The target is a putative nucleic-acid-binding protein from Cytophagales that contains a PIN domain: MKRIFLDTNVLLSFHSCDAEPILQKAIDLIFQNIQDDKFRGLISIVTFYQLLYFLEKKYASAKIASNRAYAYLELLEIGRFEPETLKGISYNFWPDYEDGLQYASALSCNAEVIITTNSKDFFASKIKVIDPLNFILQSGIE

The starting design is a 92-residue minibinder: SKLVEKNRRALGGIAIRLFKKADNTDDEDGVIKELEDKFKAAFEKALAKADKELPGKEAEKTKKENKALYEKLLKTSKQYIKDHFEEMAKRQ

Computed backbone of the complex, before any changes:
């Protein structure tokens, strides 16, 4: 089964009132296809932490935030880090340490594609990088 | 098992969508009803799939695990929706 790795901003955009509706619809379709077992959806532990932080700000409630974030663990898997993979990341090529840590997780869990709203920050990725809408279009997802 | 994890993802996906729907409505009972209906449909599909794809003893074990998962996630997801609406009511 194809392993797809979701950048933090994909999850945040799904919950953000400022995100474009077409982006949220594309993310919803990606979630539906993970739900329907068409893909294996993965995130890093960095993403899970950032989601908790975002949702706590959004709902002003740690209880509501944790309720929402933990529901994602029924749908998505957290990719592990391997120490050797982390040692291989050159942070000179990663403008944001969090993006480098996400990439290391994607490598360690053999992700075939990284889905992100900010593909320019993944310019050093050897894994295919694509935005949510183009992923839907290229994959023929309905 | 593989079928149990597939059922977990199906229920998780339904819950996430219903939680987002709760952000955009005052109709708590409607959200809970839709959650119950969709969870039941997914659960019934999971039972049928186990019977079609697995030998009898393994099918029965899988159905028992899927029932436990369904009951746990339904209870939890309903409580999360109730917690949401209770919190929003306090802020009015």
């Amino acid at each position: 089964m194809k392993r797809i790795f979701l950048d933090t901003n994909v999850l945040l955009s799904f919950h953000s009132c400022d995100a474009e509706p077409i982006l949220q619809k594309a993310i919803d379709l990606i979630f539906q296809n993970i739900q329907d077992d068409k893909f294996r959806g993965l995130i890093s532990i960095v993403t899970f932490y950032q989601l908790l932080y975002f949702l706590e700000k959004k709902y002003a409630s740690a209880k509501i935030a944790s309720n929402r974030a933990y529901a994602y663990l029924e749908l998505l898997e957290i990719g592990r880090f391997e120490p050797e993979t982390l040692k291989g990341i050159s942070y000179n090529f990663w403008p944001d340490y969090e993006d480098g840590l996400q990439y290391a997780s994607a490598l360690s869990c053999n992700a075939e594609v990284i889905i992100t709203t900010n593909s320019k920050d993944f310019f050093a990725s050897k894994i295919k990088v694509i935005d949510p809408l183009n992923f839907i279009l290229q994959s023929g997802i309905e | 098992s593989k079928l149990v994890e597939k059922n977990r993802r199906a229920l998780g996906g339904i819950a996430i969508r219903l939680f987002k729907k709760a952000d955009n409505t005052d109709d708590e009972d409607g959200v809970i009803k839709e959650l119950e209906d969709k969870f039941k449909a997914a659960f019934e599909k999971a039972l049928a799939k186990a019977d079609k794809e697995l030998p009898g003893k393994e099918a029965e074990k899988t159905k028992k695990e899927n029932k436990a998962l369904y009951e746990k996630l339904l209870k939890t997801s309903k409580q999360y929706i109730k917690d949401h609406f209770e919190e929003m009511a306090k802020r009015q």

The site is mostly helical. The binder's first helix meets nonpolar target residues, including F14, A71, Y72 and L75, and charged ones, including D37, R68 and E74. Its third helix runs past target K63, N67 and E74. All structures here are predicted, and every outcome is computed from their interfaces rather than measured.

## Round 1

What does Y80→K do in the binder's third helix?

It is predicted to boost binding, and the variant becomes the parent sequence, the base for further mutations. Tyrosine and lysine both rest against target N67, so the contacts do not explain the gain.

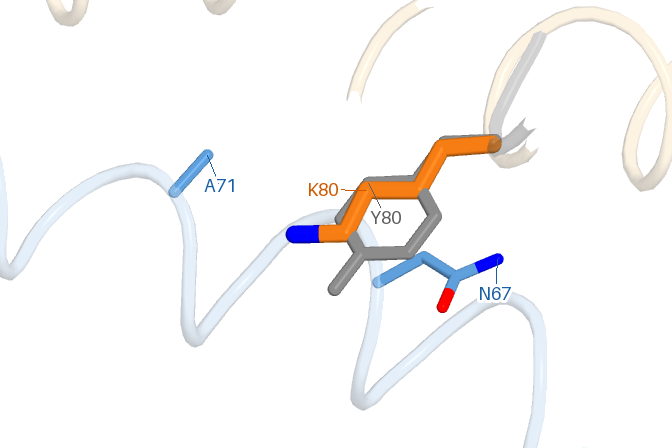
Y80→K near target N67 and A71, with the old side chain gray, the new one orange and target residues blue. Only one of the repeated predictions is pictured each time, with dashes for its possible hydrogen bonds; the description keeps to bonds found in a majority of the models.

## Round 2

How does R8→S/A10→L/L73→P fare?

It underperforms in silico and is dropped. Binder S8 trades a salt bridge with target E74 for a hydrogen bond, while L10 leans on target Q35. Proline loses leucine's contact with E74 and may distort the third helix, but no mutation can be blamed individually.

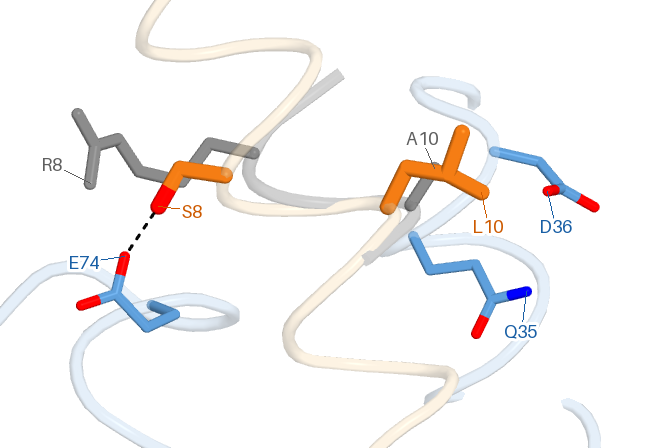
R8→S/A10→L with target Q35, D36 and E74.

## Round 3

What comes of F19→W in the first helix?

It is predicted to bind far worse. Tryptophan keeps phenylalanine's contacts with target R68 and A71 and also reaches N67. However, binder L73 leaves target E74, and binder D83 loses its hydrogen bond to N67, suggesting that the larger ring displaces the third helix.

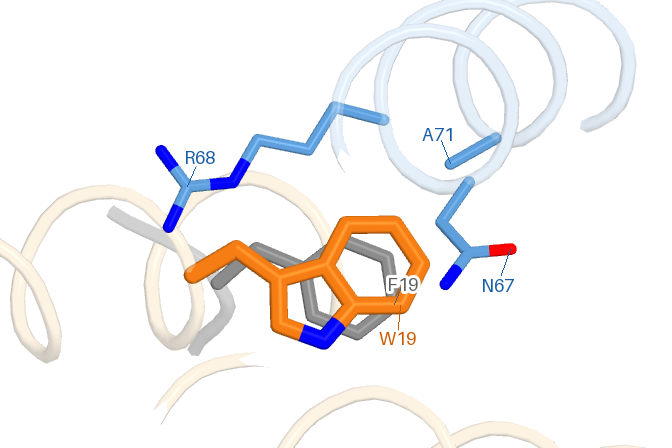
F19→W beside target N67, R68 and A71.

## Round 4

Where does F19→L/L54→E/K80→Y rank?

It is about level by the score, so the parent sequence stays. Binder L19 holds target R68 but gives up A71, which the restored Y80 now touches. Loop position 54 has no steady target contact with either side chain.

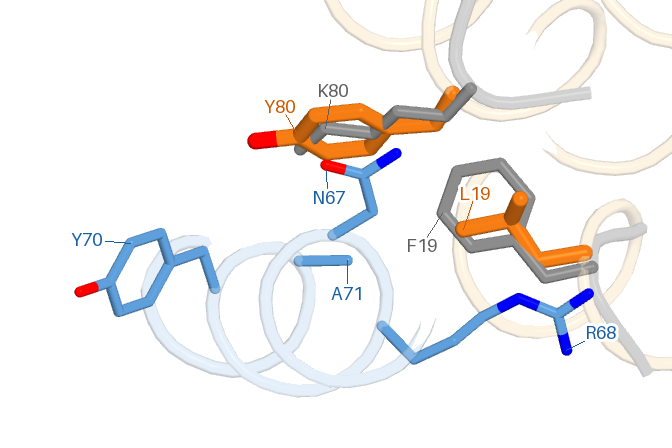
F19→L/K80→Y with target N67, R68, Y70 and A71.

## Round 5

Does K6→N matter?

Predicted binding is about unchanged, and the mutation is not kept. Early in the first helix, asparagine lies against target D37 as lysine does, so a positive charge seems dispensable here.

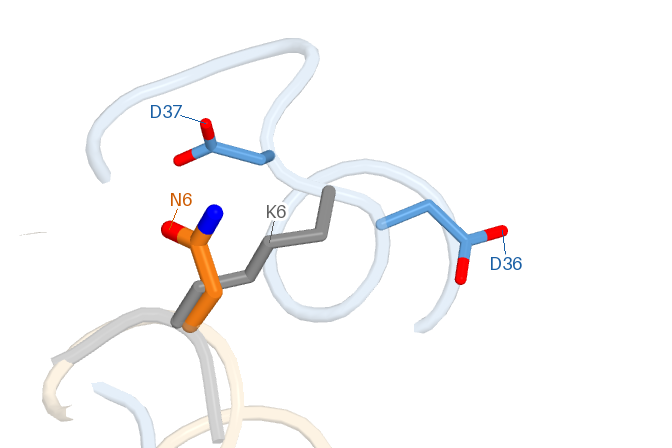
K6→N near target D36 and D37.

## Round 6

What follows from R17→N?

This variant outperforms in silico and becomes the parent sequence. From the first helix, arginine forms a salt bridge and a backbone hydrogen bond with target D28 and touches F31 and Q32. Asparagine retains only the hydrogen bond to target Q35, while binder K80 gains one to the backbone of target N67. The shorter side chain may let the helices settle more favorably.

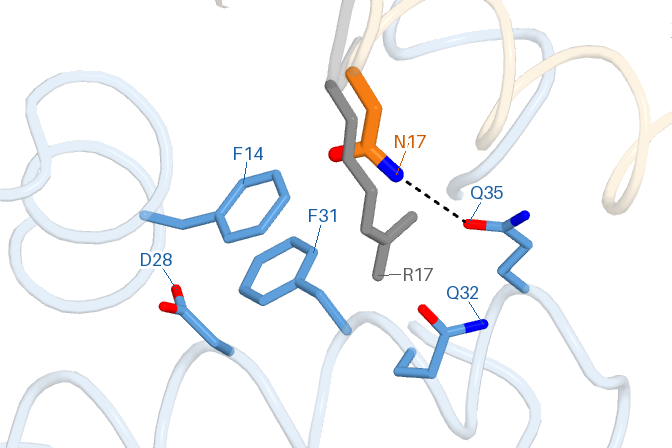
R17→N among target F14, D28, F31, Q32 and Q35.

## Round 7

How does the binder respond to K2→P?

It performs about equally in silico, and K2 stays. Neither residue contacts the target steadily, and proline is generally easier to accommodate at the start of a helix than in its middle.

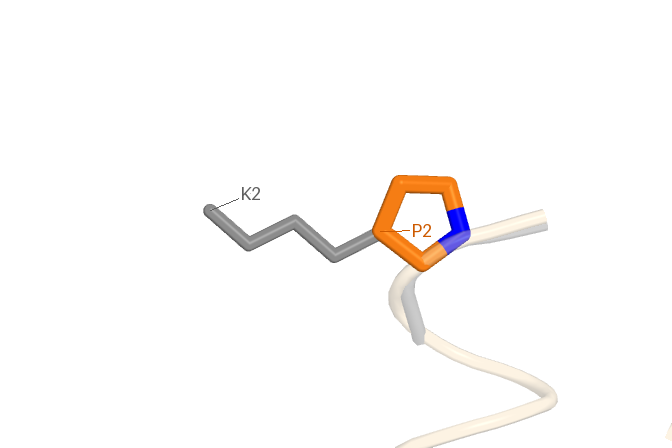
K2→P, with no target residue close enough to draw.

## Round 8

What is the effect of I16→V?

It is predicted to diminish binding. Isoleucine, in the first helix, nestles among target F14, A71, Y72 and L75. Valine, one carbon smaller, reaches only A71 and Y72, probably underfilling this nonpolar patch. Binder N17 and K80 also lose their hydrogen bonds to the target.

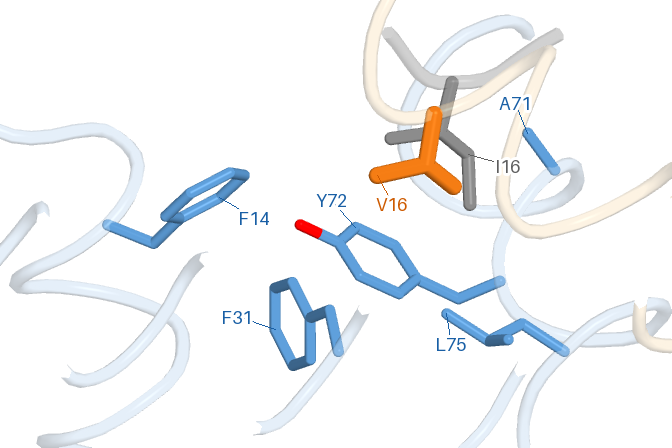
I16→V with target F14, F31, A71, Y72 and L75.

## Round 9

And I16→F, at the same position?

It is far inferior by the score. Phenylalanine touches target A71, Y72 and L75 but misses F14. Binder R9 comes off L75, and the N17 and K80 hydrogen bonds disappear, although binder R8 gains one to target E74's backbone. The patch appears to select for shape as well as hydrophobicity.

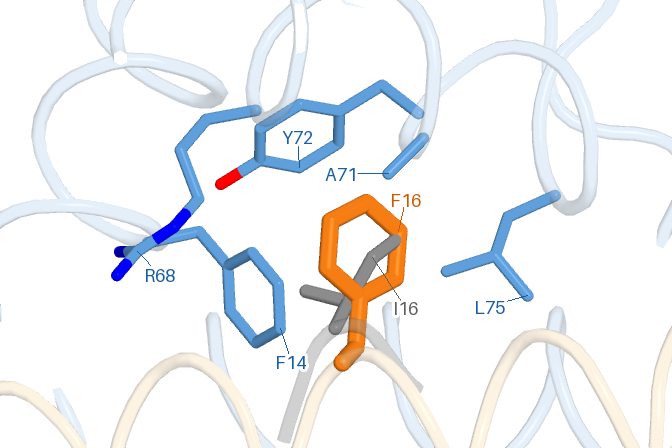
I16→F with target F14, R68, A71, Y72 and L75.

## Round 10

What happens with D23→L, further along the first helix?

Predicted binding diminishes sharply. Aspartate hydrogen-bonds to target Y59 and forms a salt bridge with target R68. Leucine still touches Y59 but can make neither polar interaction, which likely accounts for the cost.

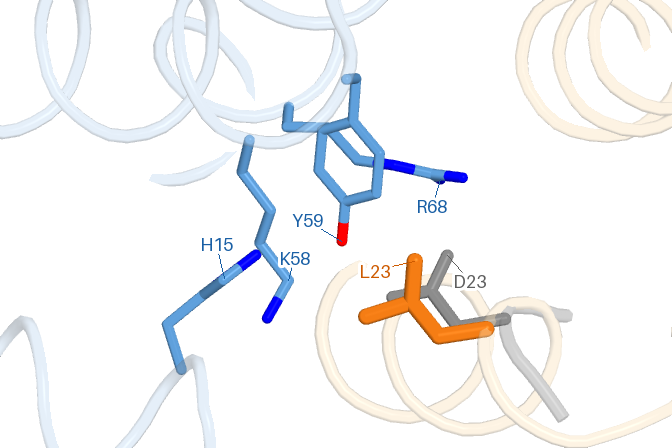
D23→L near target H15, K58, Y59 and R68.

## Round 11

How does G13→L/A22→W/K80→D compare?

It underperforms badly in silico. Binder G13 and A22 only graze the target, whereas L13 presses on target F31, Q32, Q35 and L75, and W22 on target R68. Binder D80 gains a salt bridge to R68 but lacks lysine's hydrogen bond to target N67. The added bulk may keep the first helix from seating closely, though the mutations are not tested separately.

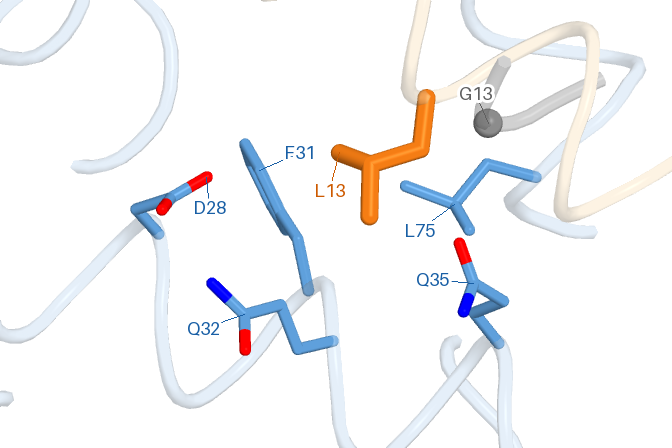
G13→L with target D28, F31, Q32, Q35 and L75.

## Round 12

What does K20→G/D23→A/L73→K bring?

It is predicted to bind much worse. The binder cannot be placed reliably, so its new contacts are unknown. The replaced residues engage target F14 and H15 (binder K20), Y59 and R68 (binder D23), and E74 (binder L73), and changing them together plausibly removes too much support.

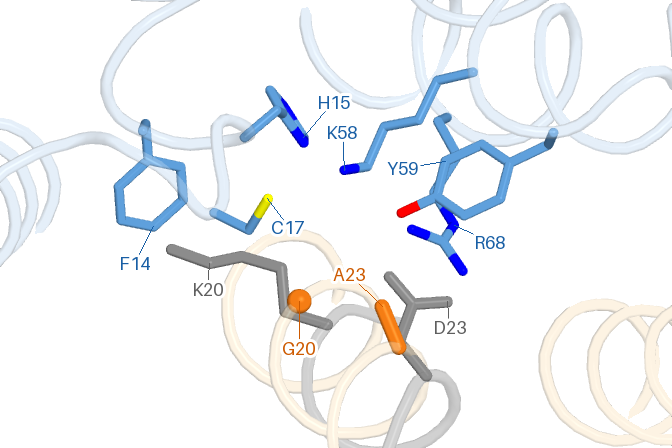
K20→G/D23→A with target F14, H15, C17, K58, Y59 and R68.

## Round 13

What about K20→V alone?

It is greatly inferior by the score. Lysine lies along target H15 and donates a hydrogen bond to the backbone of target F14. Valine merely touches F14, and binder N17 and K80 lose their hydrogen bonds too. Lysine's reach and polar tip both seem useful.

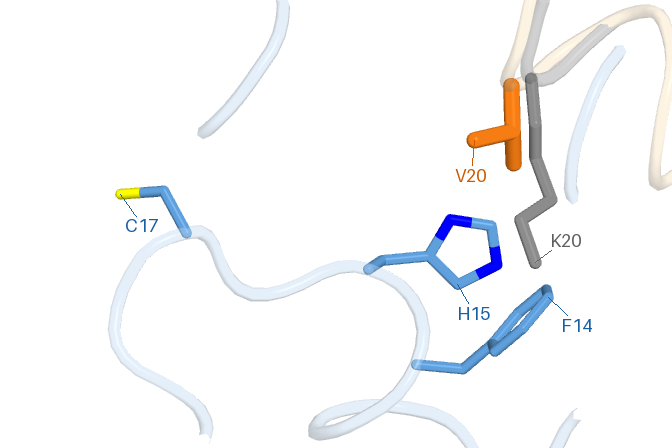
K20→V beside target F14, H15 and C17.

## Round 14

How does K2→S/L11→Q/F19→L turn out?

It is predicted to bind worse. Binder positions 2 and 11 have no lasting target contact before or after. L19 keeps target R68 but loses A71, this time with no Y80 to cover it. Binder I16 also slips off target F14, and the N17 and K80 hydrogen bonds go. The responsible mutation remains uncertain.

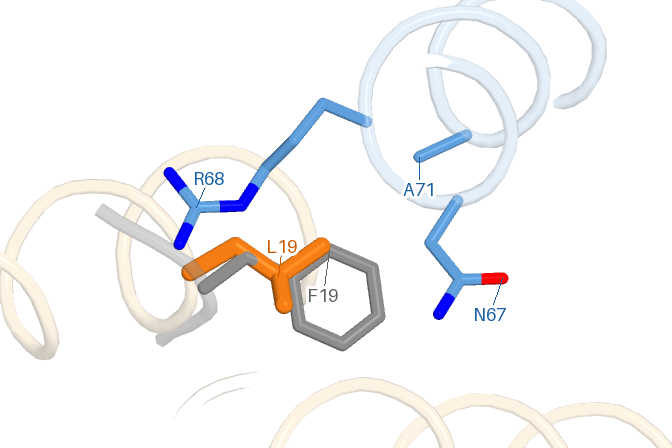
F19→L near target N67, R68 and A71.

## Round 15

Where does I14→V/D23→E/K80→G land?

It underperforms in silico. Binder position 14 still just brushes target Q35. E23 preserves aspartate's interactions and adds a salt bridge to target K58. G80 gives up lysine's hold on target N67, and binder D83 loses its hydrogen bond there too. Glycine may loosen the third helix, but its effect is not isolated.

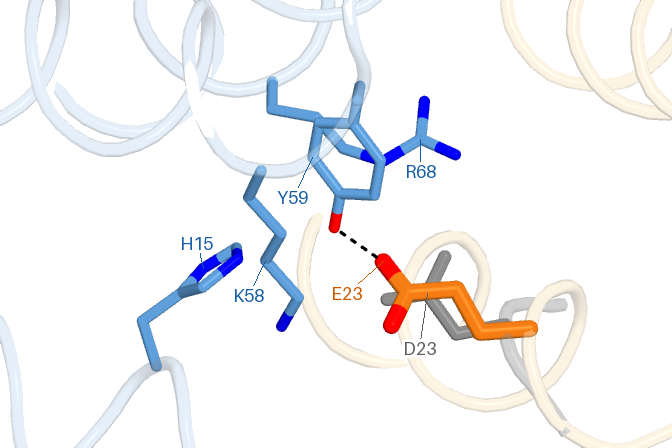
D23→E with target H15, K58, Y59 and R68.

## Round 16

What results from R9→E/G13→A/E87→Q?

It is predicted to diminish binding greatly. Binder R9's salt bridge with target D37 gives way to neighboring negative charges. Binder A13 now meets target Q35, and Q87 touches target S61 as well as I64. Repulsion is a plausible cause, though the other mutations may contribute.

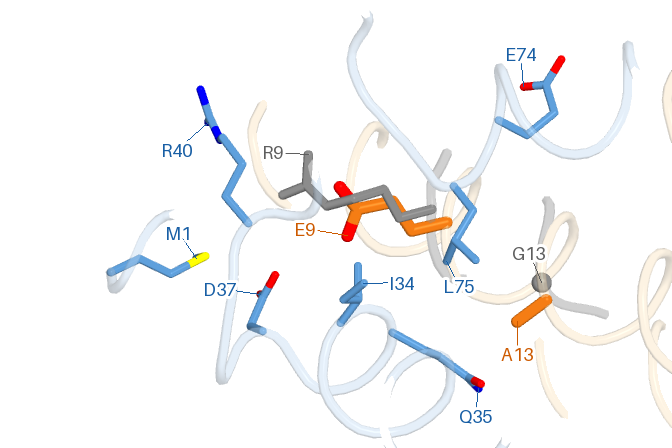
R9→E/G13→A with target residues including Q35, D37, R40 and L75.

## Round 17

How does K6→A/F19→L/K80→Y perform?

It is superior by the score and becomes the parent sequence. Binder A6 touches target D37 without lysine's salt bridge. L19 releases target A71, and Y80 picks it up while giving up lysine's hydrogen bond to target N67. Leucine and tyrosine may complement each other, but round 4 includes the same pair without a gain, so the pairing alone does not explain this result.

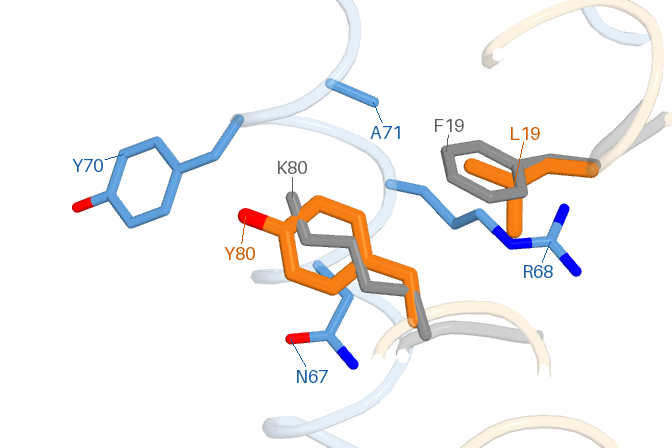
F19→L/K80→Y beside target N67, R68, Y70 and A71.

## Round 18

What difference does I16→V/T76→R/R91→Q make?

It is predicted to bind about as well, and the parent sequence stands. Binder V16 loses target L75, while R76 adds a salt bridge from the third helix to target E74, perhaps compensating. In the binder's closing loop, Q91 keeps arginine's hydrogen bonds to the backbone of target Y59 and A60.

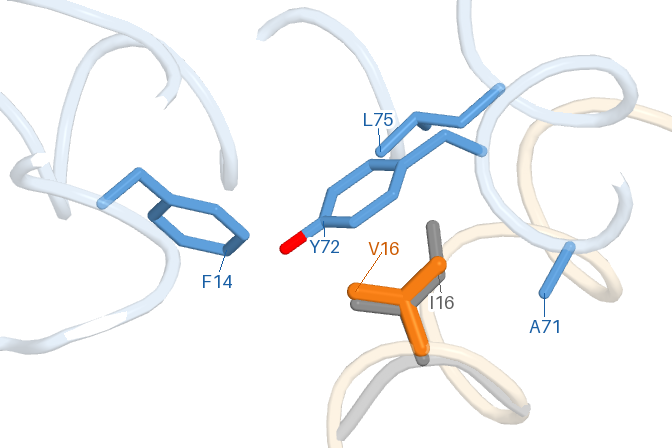
I16→V among target F14, A71, Y72 and L75.

## Round 19

Does I14→Q shift the outcome?

It is roughly even in silico and is not retained. Both side chains only skim target Q35, which suggests that this first-helix position contributes little to the interface.

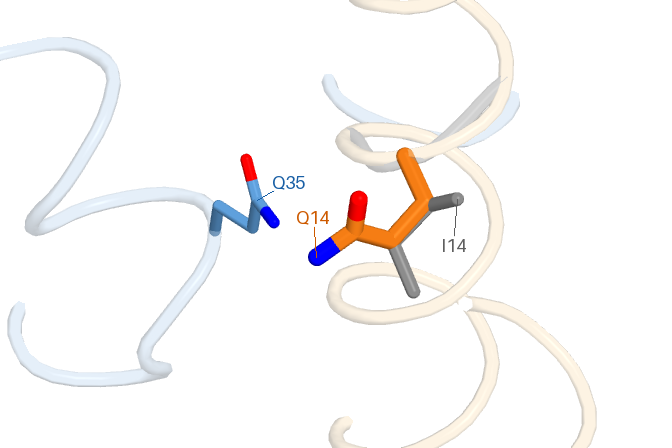
I14→Q beside target Q35.

## The resulting design

The best design overall comes from round 17: SKLVEANRRALGGIAINLLKKADNTDDEDGVIKELEDKFKAAFEKALAKADKELPGKEAEKTKKENKALYEKLLKTSKQYIKDHFEEMAKRQ

It differs from the start by K6→A/R17→N/F19→L, with tyrosine back at position 80, and is predicted to bind far better.

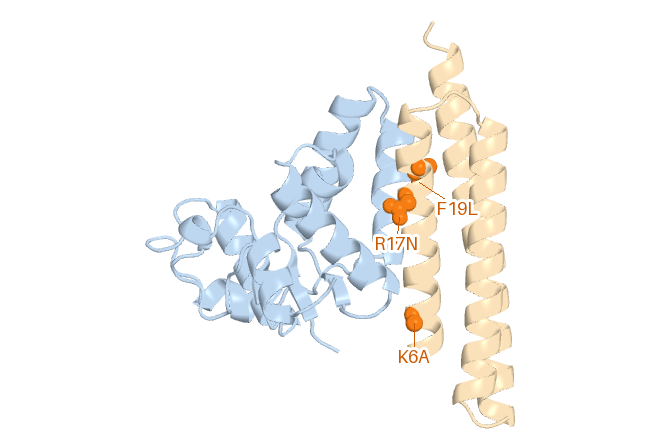
The final complex, with the target pale blue, the binder pale orange and side chains that differ from the start as orange spheres.

## What does this target want?

The predictions favor a first helix with a well-fitted nonpolar center between charged anchors. Binder position 16 prefers isoleucine against target F14, A71, Y72 and L75. Lysine at 20 reaches the backbone of target F14, and aspartate at 23 pairs with target Y59 and R68. Arginine at 9 suits target D37 and E77, although it is changed only in combination.

They also favor a short, polar asparagine at binder position 17, and the best design combines alanine at 6 with leucine at 19 against target R68 and tyrosine at 80 over target N67 and A71. Binder positions 2, 6 and 14 appear tolerant.

The predictions disfavor phenylalanine at 16, valine there on its own, tryptophan at 19, and nonpolar replacements at 20 or 23. Less certainly, since the evidence comes from combined mutations, they argue against an acid at 9, added bulk at 13 and 22, and proline or glycine within the third helix.